# Mutating an antibody Fv against SirA

The target was SirA, the sporulation inhibitor of replication protein from Bacilli.

Target sequence: MRIYSIFHIKKQYQSFVFGRERQLLEMVTTKEPALESSVSKQLSYLCEPIEGRMVQGVLYEHLKKSFPTIQWVNEYMKFEHQFKGGLKIKVCTYHLEAICEGSRMLDLDLFHSLSQMNDSFIAFNAEDSECGWLKPIKHASY

Starting Fv, each chain numbered sequentially: VH: QVQLQESGPGLVAPSQSLSITCTVSGFSLTSNDVNWVRQPPGKGLEWLGMISFYGSTWYNSALKSRLSISKDNSKSQVFLKMNSLHTDDTARYYCARLYRLTMDYWGQGTTVTVSS VL: DIVLTQSPASLSASVGETVTITCRASGNDPEFAAWYQQKQGKSPQLLVYYMDVLADGVPSRFSGSGSGTQYSLKINSLQPDDFGSYYCQHGPPTTTFGGGTKLEIK

Predicted starting complex, target first:
């Protein structure tokens, strides 16, 4: 089971965030109780709020072709496929929580769908200490 | 131990250019950003600009046309250049490391006087 | 650009008093605030980051708070060592400082 937190970085901060993804991963995975609320406030500074209806609509239109079962359970939008497995999406104020149970094809389907909306999504997997942009980011400085 | 140290010319004539070097130790410029901040005598802090560890630069919009920030990662040095100096550019100039969206370590600063 | 209006510009208080310094940002941006202390003749030092988290070694009598576009730094039980100037910050990647507050101890 893979759990992602996916953030929509504000366009004006994309260049600032590029290359510091590891530092942001450390910030997102902070377990100090005194820092959790403060970290959430700092993430809201860098990130666009998630427009839930729009994101859910795009995910539905892109994924309905590949997933026979789509349903709404509690606060999760669920996509199920006999062979790929299950994908659950919860919309929070400043991020998406995505739970992938099964094939890595679930992750790719999700990331491809979101990347069609915007080139500023970044995904964090805290358990595996992985992070990355859903689309390659181009910069003038290397 | 994190340290930043500024080195500048001290006295510069009006209309000339200012060059200041920030030498850092205890951290790498390939993983940390550096800011430039100045403080005129008896006045507050004025942010000048920043260079990211990746090499991107941001500048104070009011001074942007006169400023250039660059670095040499292998020498652990960050450079500030300011053109067309005025007497109002007389100030103490600081470099500071950005960490967790704040300036957690500052240099001692170097005073630059713009006078004929 | 964001303008930070910091008040008061100067403040006199006695040891043991509680003082509050405020900083107001122009516009409707989400909050981010840091506070710096600068003692006379010294470089600025970070006091508070992420609006309300104390930097290492900062006494618990300091506290930050805020919401919307208004931020506050509170100093409880003022000590002689607290005199100096205080600055708020908005940003990065572009950064703005408040105009400063000079705290004088009676």
């Amino acid at each position: 089971m893979r759990i992602y937190s996916i953030f929509h970085i504000k366009k004006q901060y994309q260049s600032f965030v590029f290359g510091r993804e590891r530092q942001l991963l450390e910030m997102v995975t902070t377990k100090e109780p005194a820092l959790e609320s403060s970290v959430s406030k700092q993430l809201s500074y860098l990130c666009e709020p998630i427009e839930g209806r729009m994101v859910q609509g795009v995910l539905y239109e892109h994924l309905k072709k590949s997933f026979p079962t789509i349903q709404w359970v509690n606060e999760y939008m669920k996509f199920e496929h006999q062979f790929k497995g299950g994908l659950k999406i919860k919309v929070c104020t400043y991020h998406l929580e995505a739970i992938c149970e099964g094939s890595r094809m679930l992750d790719l389907d999700l990331f491809h769908s979101l990347s069609q909306m915007n080139d500023s999504f970044i995904a964090f997997n805290a358990e595996d200490s992985e992070c990355g942009w859903l689309k390659p980011i181009k910069h003038a400085s290397y | 131990q994190v340290q930043l140290q500024e080195s500048g010319p001290g006295l510069v004539a009006p209309s000339q250019s200012l060059s200041i070097t920030c030498t850092v130790s205890g951290f790498s410029l390939t993983s940390n950003d550096v800011n430039w901040v100045r403080q005129p005598p008896g006045k507050g802090l004025e942010w000048l600009g920043m260079i990211s560890f990746y090499g991107s630069t941001w500048y104070n919009s009011a001074l942007k046309s006169r400023l250039s920030i660059s670095k040499d990662n292998s020498k652990s040095q960050v450079f500030l250049k300011m053109n067309s100096l005025h007497t109002d550019d007389t100030a103490r100039y600081y470099c500071a490391r950005l960490y967790r969206l704040t300036m957690d370590y500052w240099g001692q600063g170097t005073t630059v006087t713009v006078s004929s | 650009d964001i303008v930070l209006t910091q008040s008061p510009a100067s403040l006199s208080a006695s040891v043991g008093e509680t003082v509050t310094i405020t900083c107001r940002a122009s516009g409707n941006d989400p909050e981010f605030a840091a506070w710096y202390q600068q003692k006379q003749g010294k470089s600025p030092q970070l006091l508070v980051y992420y609006m309300d988290v104390l930097a290492d070694g900062v006494p618990s009598r300091f506290s930050g708070s805020g919401s919307g576009t208004q931020y506050s730094l509170k100093i409880n039980s003022l000590q002689p060592d607290d005199f100096g100037s205080y600055y708020c910050q908005h940003g990065p990647p572009t950064t703005t400082f408040g105009g400063g507050t000079k705290l004088e101890i009676k």

Every structure and outcome here reflects a computed view of the interface, and none was measured in a lab.

## VH CDR3 and VL CDR2

The first candidate combined L to F at VH position 101 with M to E at VL position 51. The starting Fv had no reliable pose, so neither old residue had assignable contacts. The pair improved predicted binding and became the reference. VH F101 lay against target F16 and M27, while VL E51 formed a salt bridge with target K41 and a hydrogen bond to Y45. Both pairings made chemical sense, but their contributions could not be separated.

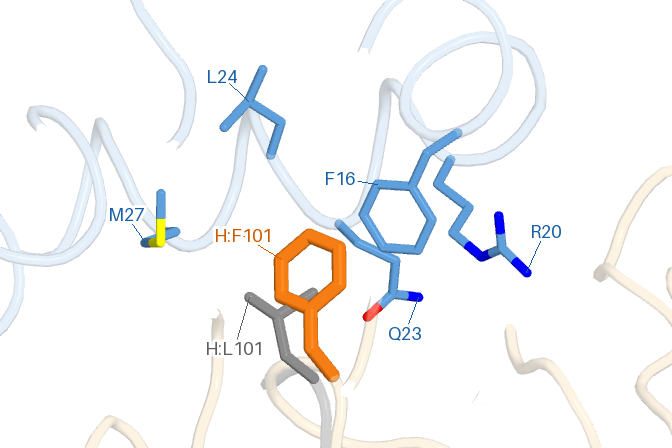
VH L to F at position 101 near target F16, Q23 and M27, with the old binder overlaid on the new pose (old side chain gray, new orange, target blue). Each close-up shows one of several predicted models, with close polar atoms joined by dashes; the text goes by what most predictions agree on, which may be fewer bonds.

Next came V to F at VL position 53, where valine had rested on target L35. This candidate came out behind in the prediction. It had no dependable pose, so contacts could not explain why.

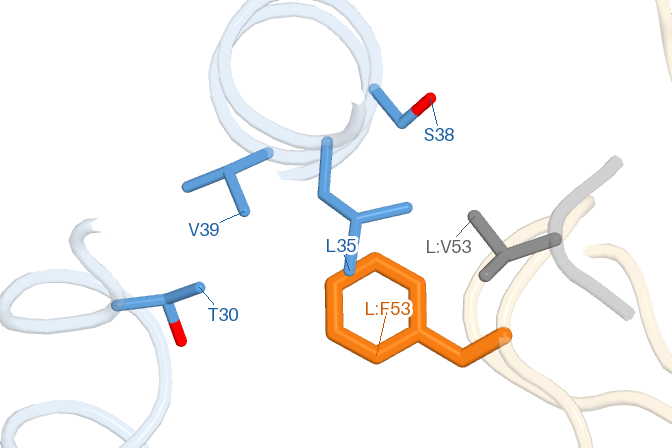
VL V to F at position 53 beside target L35, S38 and V39.

## VH CDR2

VH F53, which made no consistent target contact, was changed from F to D. The result was a far better predicted binder and the new reference. D53 formed a salt bridge with target R22, VH M50 met target R20, and VH W58 shifted from target S15 and F16 to F18 and G19. A small polar residue probably suited this charged neighborhood better than an unengaged ring.

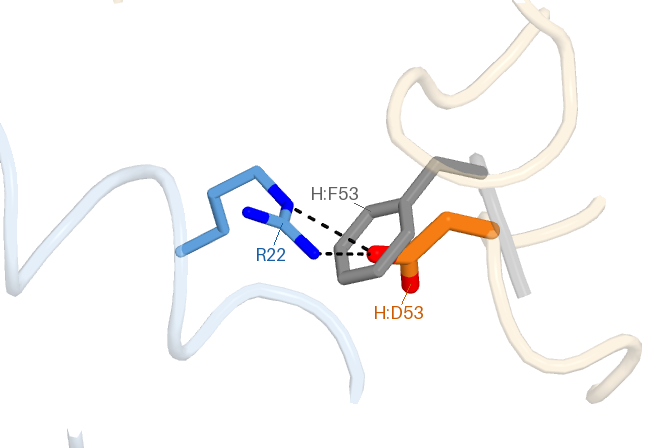
VH F to D at position 53 beside target R22.

## VL CDR1 and CDR3

The mutation P to I at VL position 30 replaced a proline nestled against target Y45. Predicted binding was sharply reduced. Isoleucine only grazed Y45, and neighboring VL D29 lost it altogether. Proline restricts the backbone and may have held this loop against the tyrosine.

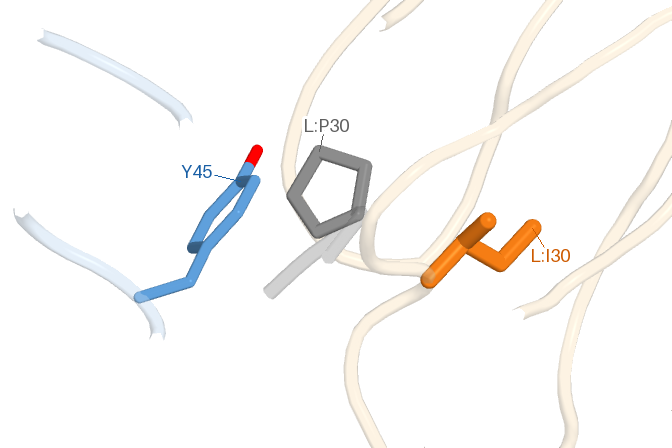
VL P to I at position 30 beside target Y45.

VL P93, in only light contact with target F16, was changed from P to W. This candidate underperformed badly in silico. Tryptophan did pack against F16, but VH W58 lost target G19 and VL D52 lost a salt bridge to target K41. The bulky ring may have disturbed the wider fit.

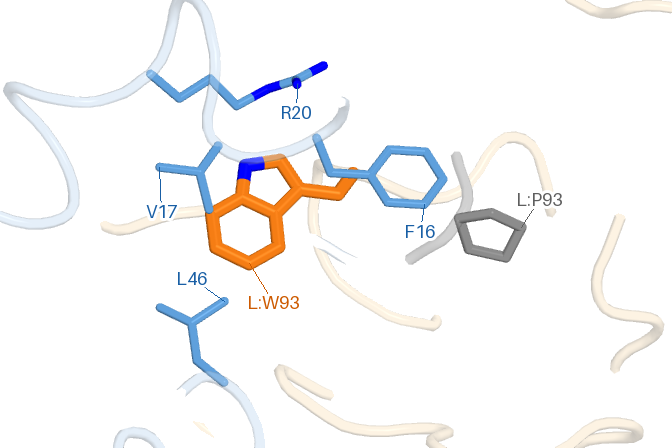
VL P to W at position 93 near target F16 and R20, with the old binder overlaid on the new pose.

The same proline was then changed from P to Y, giving a poorer predicted binder. Tyrosine merely brushed target Q12, while VH M50 lost target R20 and VH W58 lost a hydrogen bond to target H139. With both aromatics behind, proline's compactness or backbone shape seemed more valuable than extra surface.

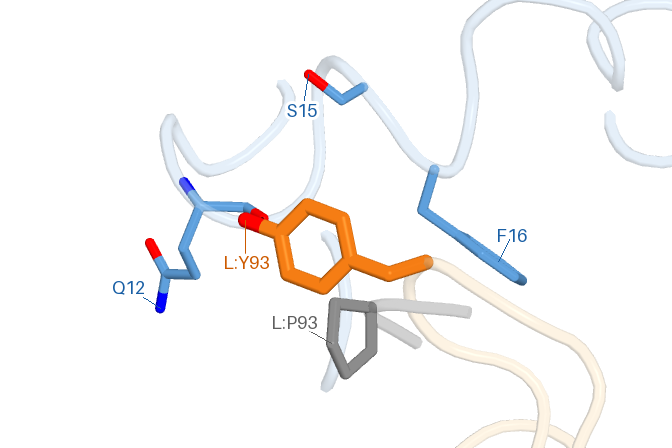
VL P to Y at position 93 near target Q12, S15 and F16.

The next mutation was E to L at VL position 31. Glutamate had hydrogen-bonded to target Y13 and lain against Y13 and Y45. The candidate came out ahead in the prediction and took over as the reference. Leucine contacted target Y13, Q42, Y45 and L46, and VL E51 gained a hydrogen bond to Q42. This largely hydrophobic patch probably accommodated leucine more readily than a charge.

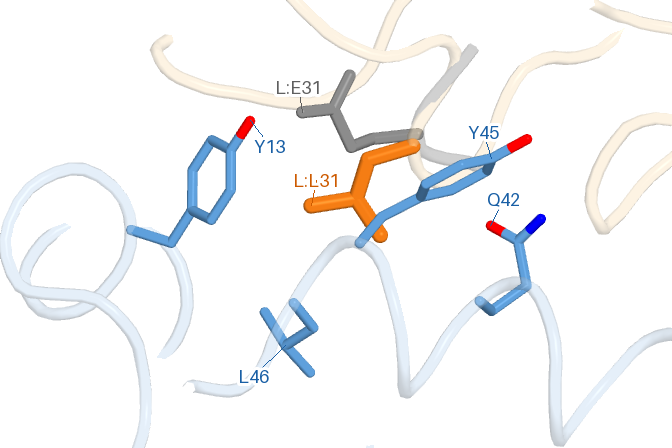
VL E to L at position 31 among target Y13, Q42, Y45 and L46.

Two VL mutations followed together, F to H at position 32 and P to K at position 93. F32 had packed against target F16, M27 and Q42, while P93 skimmed F16. Predicted binding fell steeply. Histidine added a hydrogen bond to Q42 but lost M27, and lysine made only glancing contacts, including one with target R20. Reduced hydrophobic contact, nearby like charges or loss of the proline could each have contributed.

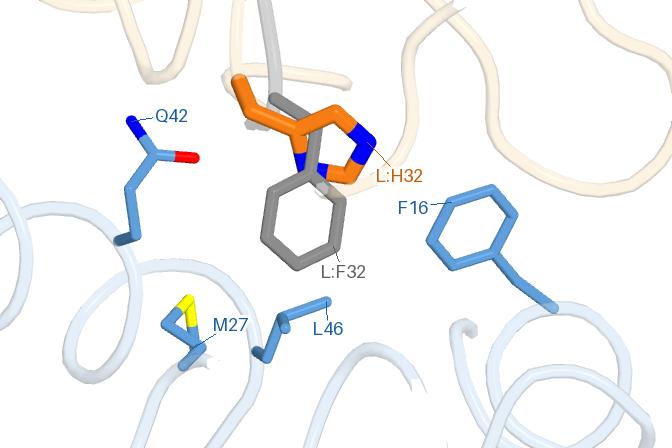
VL F to H at position 32 near target F16, M27, Q42 and L46.

## VH CDR3 and the acidic residues opposite it

VH R100, which formed salt bridges with target E26 and E32, was changed from R to Y. The candidate underperformed in silico. Tyrosine kept a backbone hydrogen bond to target Q23 but could not replace either salt bridge, suggesting that positive charge mattered here.

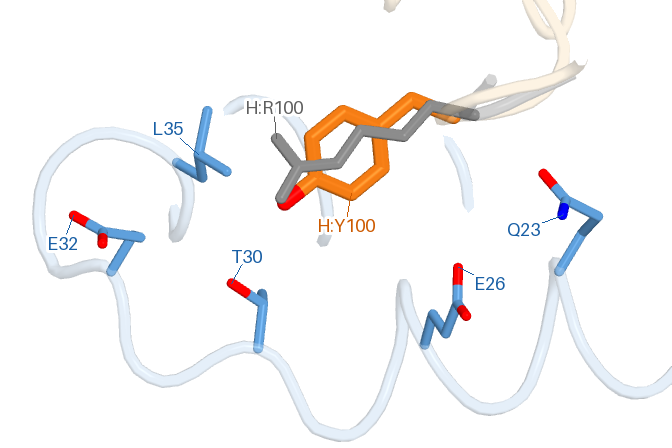
VH R to Y at position 100 near target Q23, E26 and E32.

## The VL face around target F16 and Y45

L to F at VL position 31 replaced the leucine touching target Y13, Q42, Y45 and L46. This was a much poorer predicted binder. Phenylalanine kept the hydrophobic partners but lost Q42, and VL E51 no longer packed against Y45. The site apparently selected for shape as well as hydrophobicity.

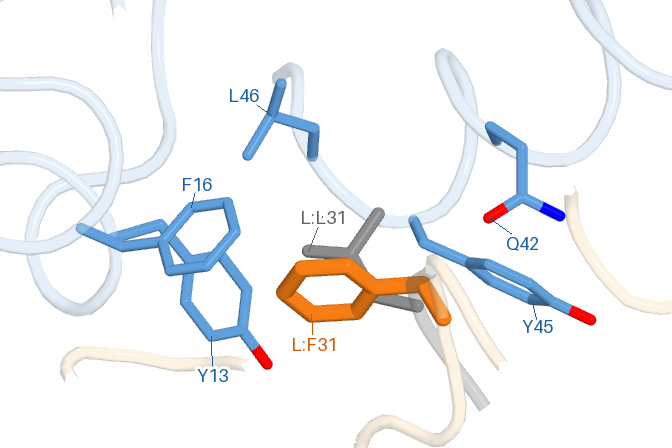
VL L to F at position 31 among target Y13, Q42, Y45 and L46.

Another candidate changed that leucine from L to D, along with G to E at VL position 91, where glycine had scarcely reached target F16. It came out behind in the prediction. E91 lay against F16, but D31 retained only faint contact with target Q42 and Y45. Charges on a hydrophobic surface were a plausible cause, though neither mutation was tested alone.

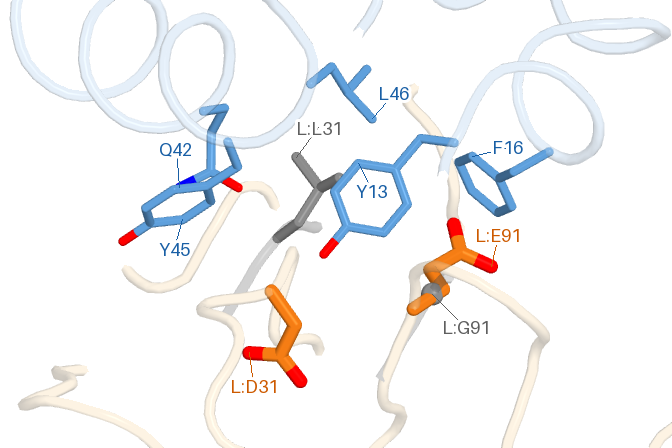
VL L to D at position 31 and G to E at position 91 near target Y13, F16 and Y45.

F to N at VH position 101 was paired with F to A at VL position 32. The VH ring had contacted target F16, R20, Q23 and L24, and the VL ring F16, M27 and Q42. Predicted binding was greatly reduced. N101 only brushed F16 and R20, and A32 kept just a backbone hydrogen bond to Q42. The rings probably formed a hydrophobic core together, although their individual shares remained unknown.

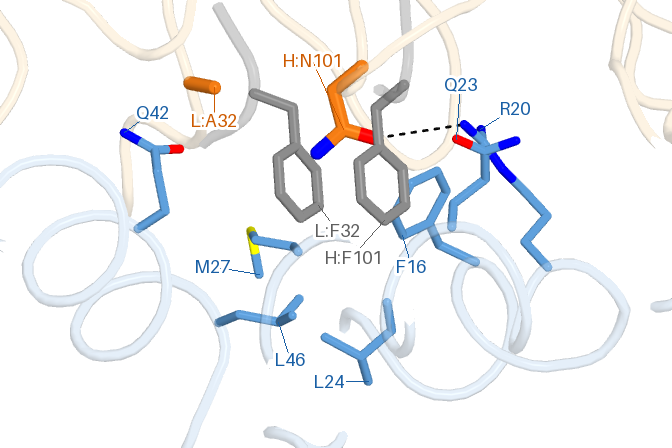
VH F to N at position 101 and VL F to A at position 32 around target F16, L24 and M27.

## Polar and peripheral contacts in CDR1 and CDR2

VL E51, salt-bridged to target K41 and hydrogen-bonded to Q42 and Y45, was changed from E to Q. Predicted binding was essentially unchanged, and the reference stayed. Glutamine kept the Y45 contacts, while VL D52 picked up a salt bridge to K41, perhaps compensating for the missing charge.

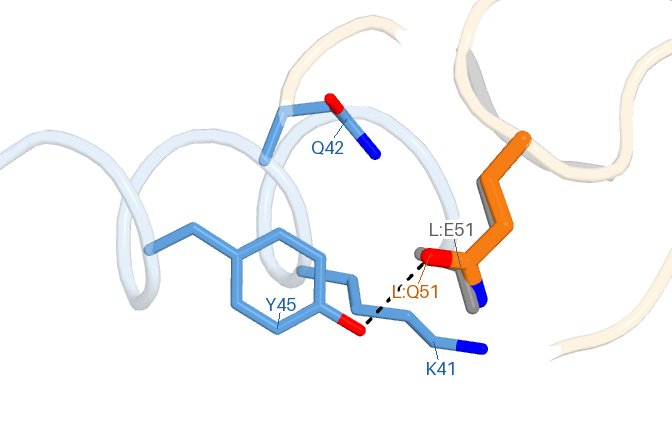
VL E to Q at position 51 near target K41, Q42 and Y45.

D to N at VH position 53 neutralized the partner of target R22. This candidate came out about level in the prediction, and aspartate was retained. Asparagine hardly reached R22, so the earlier gain probably owed more to replacing phenylalanine with a small polar residue than to the salt bridge itself.

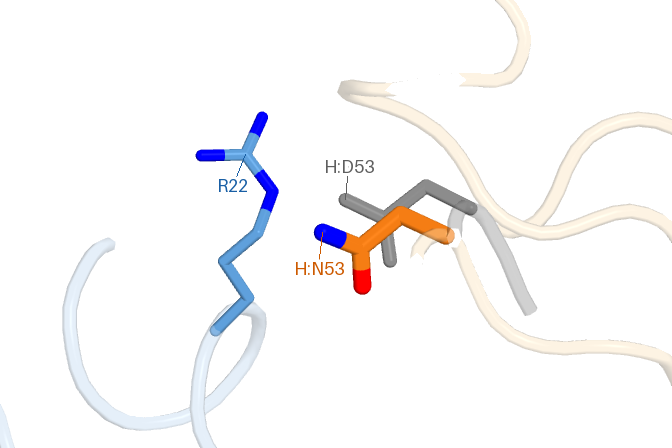
VH D to N at position 53 beside target R22.

D to N at VH position 33 was then combined with V to F at VL position 53. The aspartate had grazed target G19, and the valine had rested on target L35. The pair outperformed the reference in silico and replaced it. N33 hydrogen-bonded to the G19 backbone, F53 covered target A34 and L35, and VH Y54 gained contact with target E21. The same VL mutation had come out behind in an earlier background, so either its effect depended on context or N33 outweighed it.

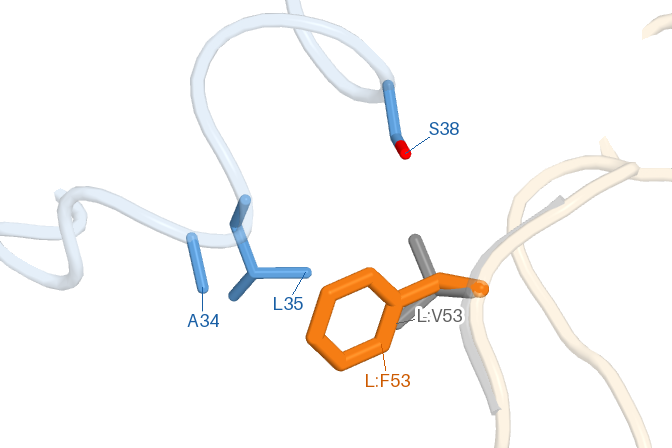
VL V to F at position 53 beside target A34, L35 and S38.

W to R at VH position 58 came with F to Y at VL position 53. Tryptophan had lain against target S15 and F18, and phenylalanine against A34 and L35. Predicted binding stayed about the same, so neither was kept. R58 hydrogen-bonded to S15 and the F18 backbone but sat near the like charge of target R20, while Y53 preserved the old packing. Gains and costs may have cancelled.

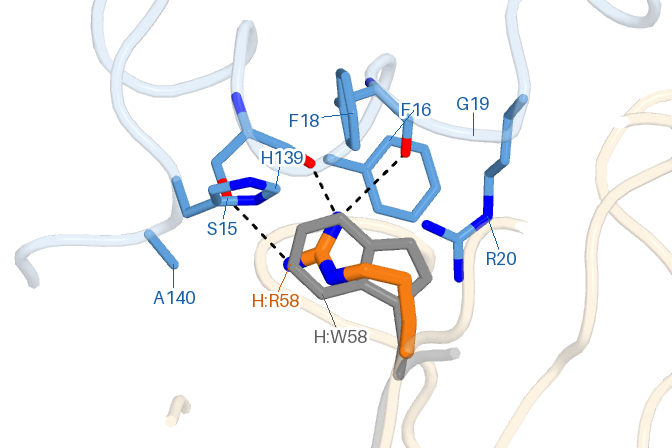
VH W to R at position 58 near target S15, F18 and R20.

## What SirA favors in a binder

The best design carried VH N33, D53 and F101 with VL L31, E51 and F53. It was a far better predicted binder than the start, with a confidently modelled interface.

Its sequence: VH: QVQLQESGPGLVAPSQSLSITCTVSGFSLTSNNVNWVRQPPGKGLEWLGMISDYGSTWYNSALKSRLSISKDNSKSQVFLKMNSLHTDDTARYYCARLYRFTMDYWGQGTTVTVSS VL: DIVLTQSPASLSASVGETVTITCRASGNDPLFAAWYQQKQGKSPQLLVYYEDFLADGVPSRFSGSGSGTQYSLKINSLQPDDFGSYYCQHGPPTTTFGGGTKLEIK

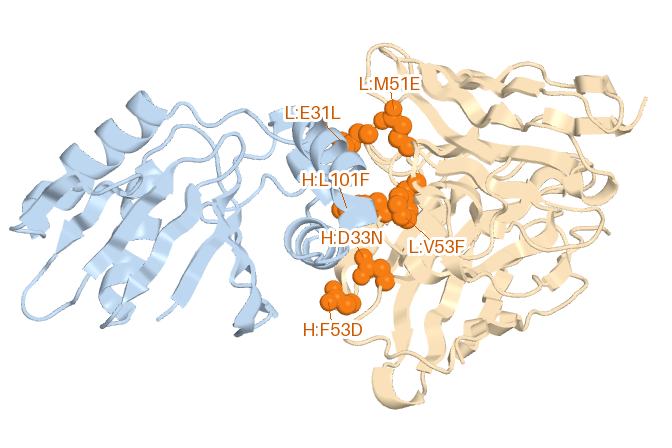
The final complex, with the target pale blue, the binder pale orange and side chains that differ from the start as orange spheres.

The predictions favored a hydrophobic center, with phenylalanines at VH 101 and VL 32 covering target F16, L24 and M27. Beside it, they preferred leucine at VL 31 for target Y13, Y45 and L46, and prolines at VL 30 and 93.

Around that center, they favored arginine at VH 100 opposite target E26 and E32, and a small polar residue at VH 53 near target R22. VL 51 accepted glutamate or glutamine against target Y45. Asparagine at VH 33 and an aromatic at VL 53 were supported only in combination.

The changes to avoid, on these predictions, were replacing either proline, putting an acid or a phenylalanine at VL 31, removing the charge at VH 100 and stripping out both central rings.